The target is a plasmid stabilization protein from Verrucomicrobiota.

Target sequence: MRYRIEISEKAREQLRALPKEMRRNIGQRMETMRDDLRGDVLKLRDKGNRYRLRIGTFRVLFVLAGDMIQVYAIKDRKEAYE

Starting minibinder: SDENLRNKFVLILQTFFTGEEVKKNRDIIKKGLKKKHPSVADSILDAALDLFLKENEKREAAKAARAAQQ

Folding the sequences together gives this model.
């Protein structure tokens, strides 16, 4: 299944705070995830449609709505209280 | 497919640019994308830019509607 991705305004702000190389790497990993959720993806146990994609020390947090990946946060592991 | 490739460029736009930046600098941004991806048709890049801006307008309208209910 091939997904579309929508990045929330908050997550876009978090991306813009990162160095350009890091943004490019995260963007590429999200592009790969569009194909069947490929990557280091884990479904979060106590939240219905919530997921995380792990990229090094970063976490891309998203929900699934049909064919849409809705990214709501991009956080360093150190900052995350899920 | 053309739709899939368009959606790839929508993601690139979301990753690197604000709605305002794309609105004000559309031609410069398209030229930069074409330089990095010369084999991609202009029509695909235009479709991605159009969709990005359309979705940005929806987000701005939804934000304004929520503020009006406060």
């Amino acid at each position: 299944m091939r997904y579309r991705i929508e990045i929330s305004e908050k997550a876009r702000e978090q991306l813009r705070a990162l160095p350009k190389e890091m943004r490019r790497n995260i963007g590429q990993r999200m592009e790969t995830m569009r194909d069947d959720l490929r990557g280091d993806v884990l479904k979060l146990r106590d939240k219905g449609n919530r997921y995380r994609l792990r990229i090094g020390t970063f976490r891309v947090l998203f929900v699934l709505a049909g064919d849409m990946i809705q990214v709501y946060a991009i956080k360093d592991r150190k900052e995350a209280y899920e | 497919s053309d739709e899939n490739l368009r959606n790839k460029f929508v993601l690139i736009l979301q990753t690197f640019f604000t709605g305002e930046e794309v609105k004000k600098n559309r031609d410069i941004i398209k030229k930069g994308l074409k330089k990095k991806h010369p084999s991609v048709a202009d029509s695909i890049l235009d479709a991605a830019l159009d969709l990005f801006l359309k979705e940005n307008e929806k987000r701005e309208a939804a934000k304004a509607a929520r503020a009006a209910q406060q």

All structures and effects here are computed, not measured, and come from comparing predicted interfaces.

## Design 1: L11F/R59E

L11F/R59E ranks far worse than the starting binder, which remains the reference, the best design so far. The binder's L11, on helix 1, packs against target I5, I7, M30 and E31. The variant docks differently, with F11 against target L44, D46 and R50. On binder helix 3, R59 sat near the like-charged target R12, while E59 only grazes target L42. Phenylalanine may be too bulky for the original site, but either mutation could be responsible.

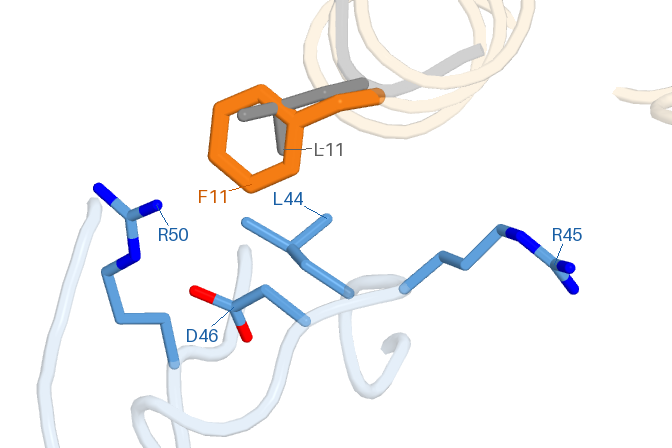
L11F near target L44, R45, D46 and R50, with the old binder overlaid on the new pose (old side chain gray, new one orange, target residues blue). The close-ups each come from a single predicted structure, whose polar contacts are dashed; the text goes by what most predictions agree on, which may be fewer bonds.

## Design 2: R59L

With R59L alone, predicted affinity is much lower. Leucine removes the positive charge beside target R12, which might seem helpful, yet the binder can no longer be placed reliably. The reference's contacts do not explain this loss.

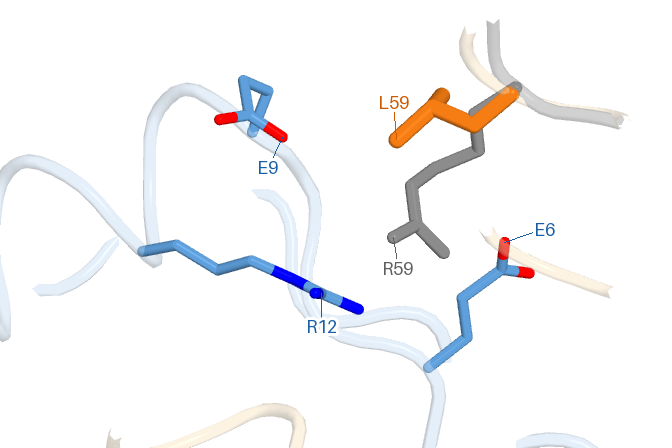
R59L overlaid on the reference pose, with target E6, E9 and R12.

## Design 3: L11V

L11V is predicted to diminish binding sharply. Valine keeps the contact with target I5 but loses I7, M30 and E31. Leucine spans the target's strand and helix here, and the shorter side chain probably cannot fill that space.

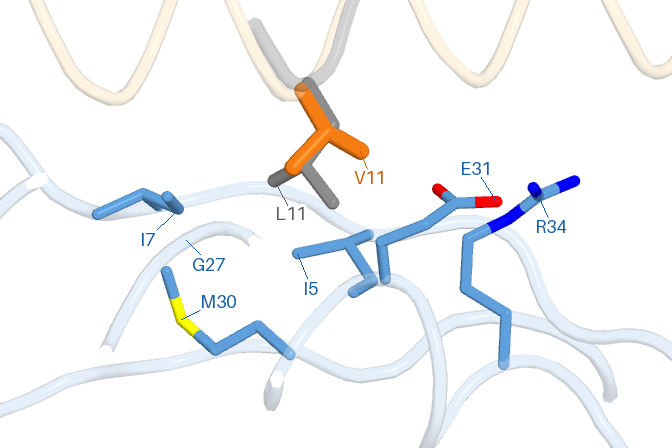
L11V with target I5, I7, M30 and E31.

## Design 4: L11F/F16H

For L11F/F16H, predicted binding is far weaker. The pair enlarges binder L11 and puts a smaller, more polar ring in place of F16, which lies against target R23 and R24. No dependable pose emerges, and the two effects cannot be separated.

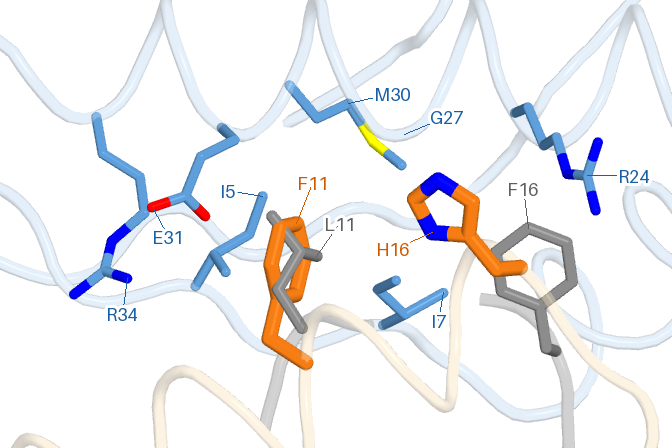
L11F/F16H with target I5, I7, R24, M30 and E31.

## Design 5: F52I

F52I ranks much worse. The binder's F52, on helix 3, only brushes target R12, and isoleucine makes no lasting contact. Elsewhere, binder E21 gains a salt bridge to target R16, and binder R59 meets target E9. These contacts do not account for the drop; the ring may help support the binder's own fold.

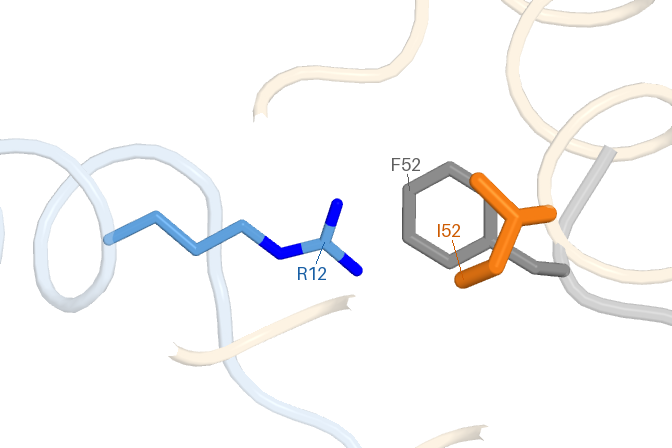
F52I beside target R12.

## Design 6: F16Q

Predicted affinity falls steeply with F16Q. Where phenylalanine rested on target R23 and R24, glutamine makes only glancing contact with them and K20. Binder T15 gains target G27, but binder L11 loses target I7, and two hydrogen bonds go: binder N4 to target R34, and binder Q14 to the target's I5 backbone. The ring, well suited to lying against arginines, seems to steady all of helix 1.

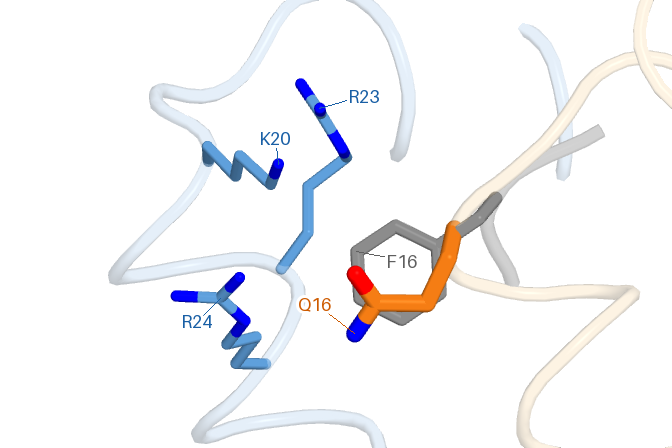
F16Q with target K20, R23 and R24.

## Design 7: F16L

F16L also ranks far worse. The packing on target R23 and R24 gives way to a backbone hydrogen bond with R23. Binder T15 picks up target L15 and G27, but binder L11 loses target I7, and binder Q14 loses its bonds to the I5 and I7 backbone. Hydrophobicity alone appears insufficient; the broad aromatic face probably matters.

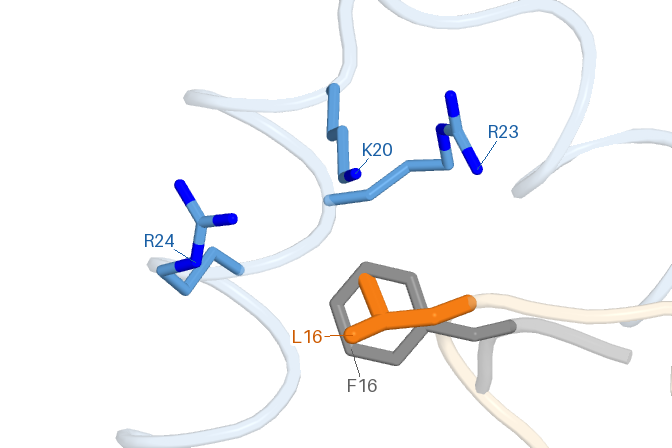
F16L with target K20, R23 and R24.

## Design 8: K8R

K8R leaves predicted binding about the same, so the reference is kept. On binder helix 1, arginine lies against target E31 just as lysine did. Either long, positive side chain seems to suit this acidic neighbor.

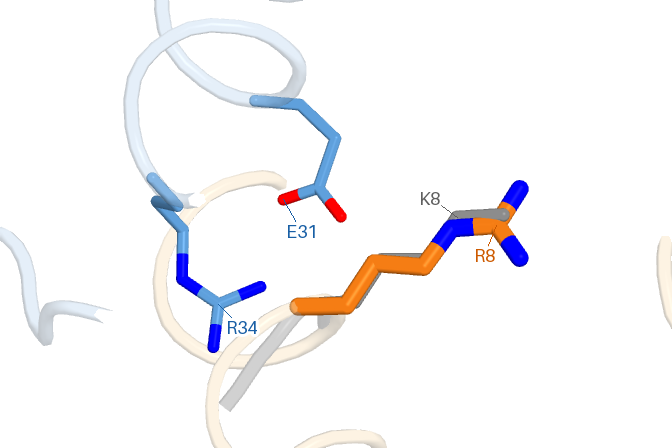
K8R with target E31 and R34.

## Design 9: L11M/Q14L

L11M/Q14L ranks worse. In the reference, binder Q14 hydrogen-bonds to the backbone of target I5 and I7 and to R12, and packs against I7 and R12. Leucine's side chain cannot form such bonds. The binder relocates, with M11 on target L44, R45 and D46, and L14 on L42 and R45. Losing the amide is a plausible cause, though methionine may contribute.

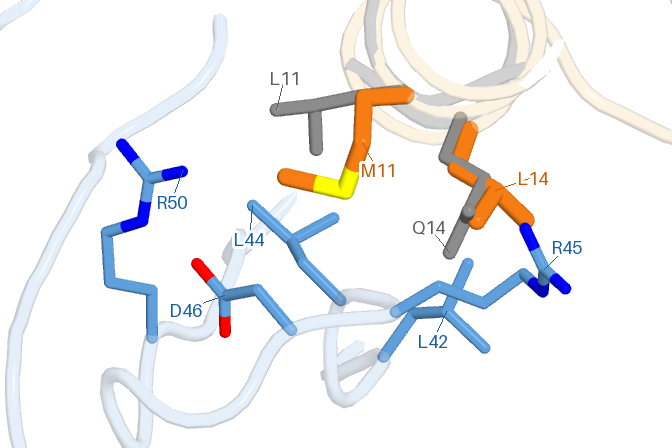
L11M/Q14L near target L42, L44, R45 and D46, with the old binder overlaid on the new pose.

## Design 10: F52Y/R59K

Predicted affinity is lower for F52Y/R59K. Tyrosine's hydroxyl allows a hydrogen bond to target R12, which F52 merely skimmed. Binder K59 adds a salt bridge to target E6 while staying near the positive R12. Both gains look favorable, so the contacts leave the decline unexplained.

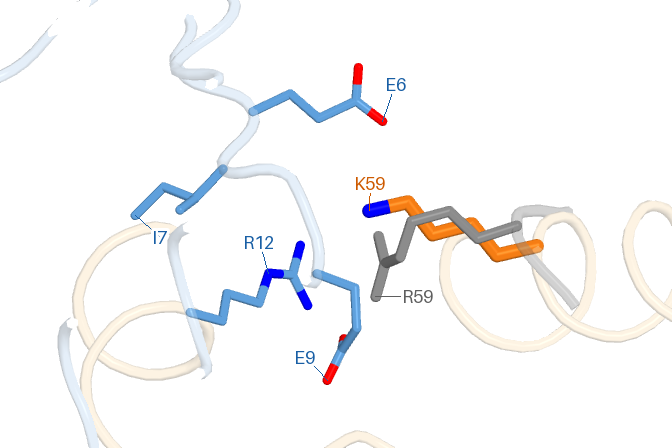
R59K with target E6, E9 and R12.

## Design 11: L11Q/Q14H

L11Q/Q14H is predicted to diminish binding greatly. The binder leaves the site around target I5 and I7. Its Q11 lies against target L44 and R45 and hydrogen-bonds to D46 and the R45 backbone, while H14 rests on L42. A polar residue at 11 likely suits the original hydrophobic patch poorly, and histidine may not reproduce glutamine's bonds.

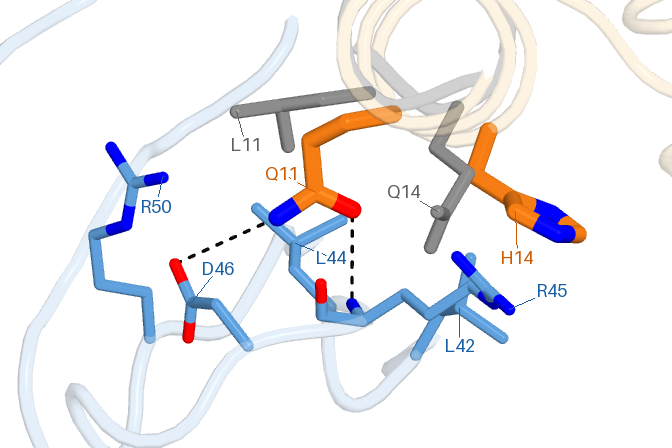
L11Q/Q14H near target L42, L44, R45 and D46, with the old binder overlaid on the new pose.

## Design 12: K8E/F16H

K8E/F16H ranks far below the reference, and its placement is uncertain. Glutamate would bring a negative charge next to target E31, while histidine offers target R23 and R24 a smaller ring than F16 did. Either could be costly.

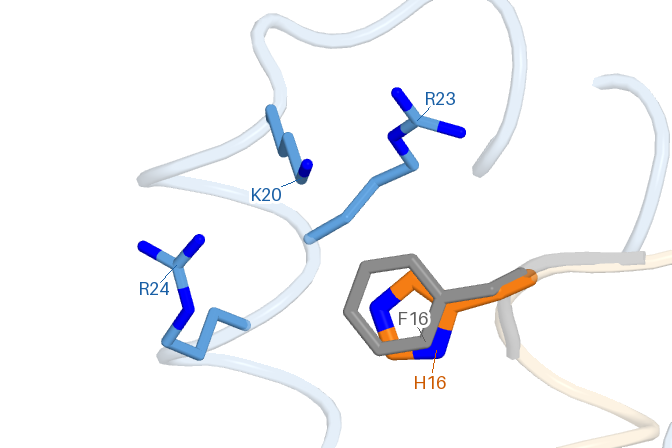
F16H overlaid on the reference pose, with target K20, R23 and R24.

## Design 13: Q14H/R59W

With Q14H/R59W, predicted binding is much weaker. No reliable pose is found. The pair removes the amide that bonds to the target's strand and puts a bulky ring near target R12. Position 59 already proved sensitive by itself, so the loss cannot be assigned to Q14H.

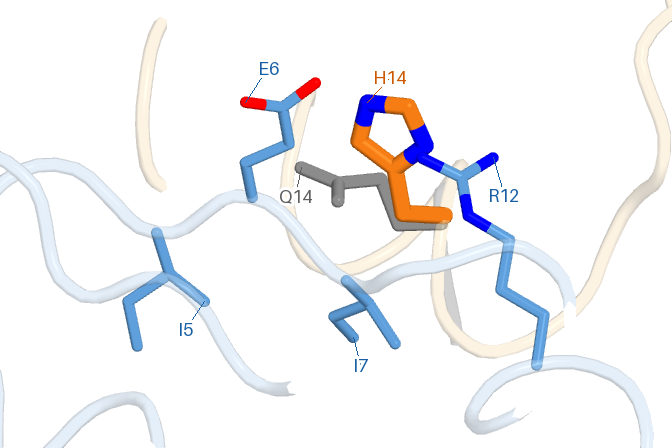
Q14H overlaid on the reference pose, with target I5, E6, I7 and R12.

## Design 14: F16D

F16D gives far lower predicted affinity. Aspartate forms a salt bridge with target R23 but gives up the packing on R23 and R24. As with glutamine and leucine, the missing ring is the likely cost, and a complementary charge does not make up for it.

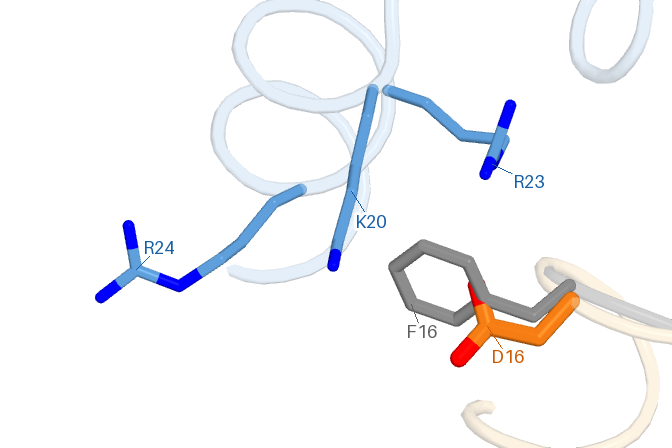
F16D with target K20, R23 and R24.

## Design 15: T15I/E60M

T15I/E60M ranks better and becomes the new reference. On binder helix 1, T15 contacted only target R23, whereas I15 also reaches G27 and M30. A larger, nonpolar side chain plausibly fills the room that glycine leaves on the target's helix. On binder helix 3, E60 had no lasting contact, and M60 lightly touches target E9. Binder L11 loses target I7. The contacts point to T15I, but neither mutation is tested alone.

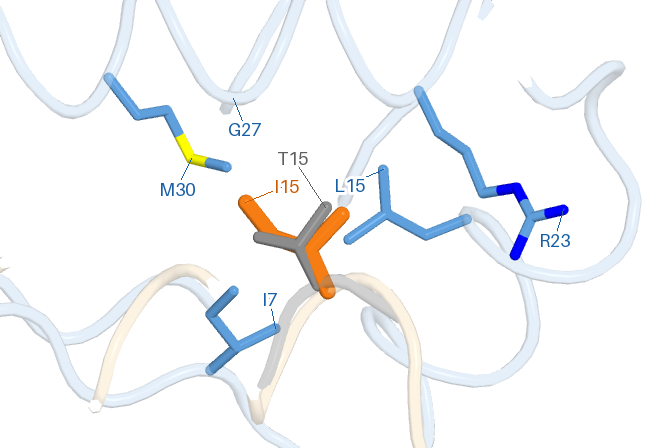
T15I with target I7, L15, R23, G27 and M30.

## Design 16: N7D

Added to T15I/E60M, N7D is predicted to boost binding and is carried forward. Like asparagine, aspartate on binder helix 1 lies against target R4, and it adds a salt bridge to R34. Binder E55 also gains a salt bridge to target R4. A negative charge in nearly the same shape probably suits this arginine-rich corner.

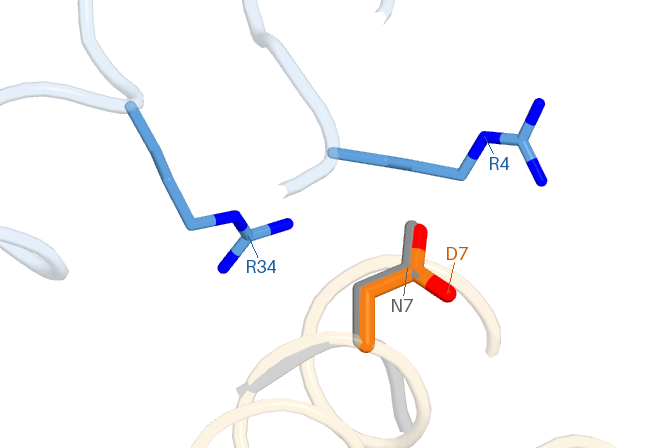
N7D with target R4 and R34.

## The resulting binder

The best design, N7D/T15I/E60M, ranks far better than the start, and its interface is predicted with confidence.

Sequence: SDENLRDKFVLILQIFFTGEEVKKNRDIIKKGLKKKHPSVADSILDAALDLFLKENEKRMAAKAARAAQQ

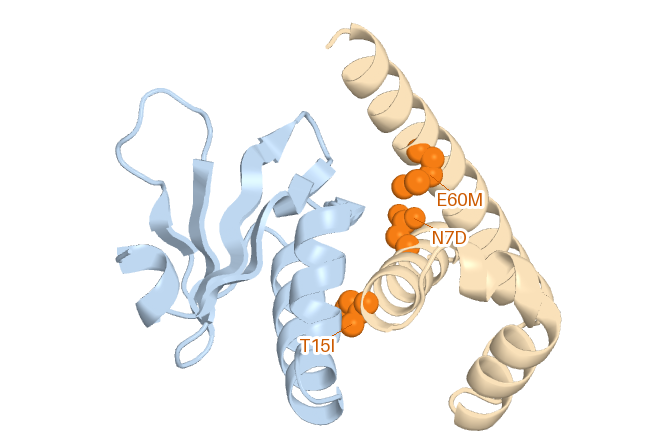
The final complex, with the target pale blue, the binder pale orange and the side chains that differ from the start as orange spheres.

## What the target wants

The predictions favor an interface carried by binder helix 1. Its center needs leucine at 11 against target I5, M30 and E31, glutamine at 14 to bond with the I5 and I7 backbone, and phenylalanine at 16 against K20, R23 and R24. Isoleucine at 15 appears to suit target G27 and M30. The support for Q14 and I15 comes from contacts and paired mutations.

Around that center, they favor aspartate at binder position 7 for target R34, which binder N4 also hydrogen-bonds, and lysine or arginine at 8 beside target E31. On helix 3 of the best design, E55 pairs with target R4, while R59 forms a salt bridge to target E9 and M60 packs against it.

The predictions argue against shortening L11, trading the F16 ring for a nonaromatic side chain, or replacing F52 and R59, however dispensable their contacts look. An extra salt bridge or hydrogen bond does not by itself make predicted binding stronger, especially when it costs central packing.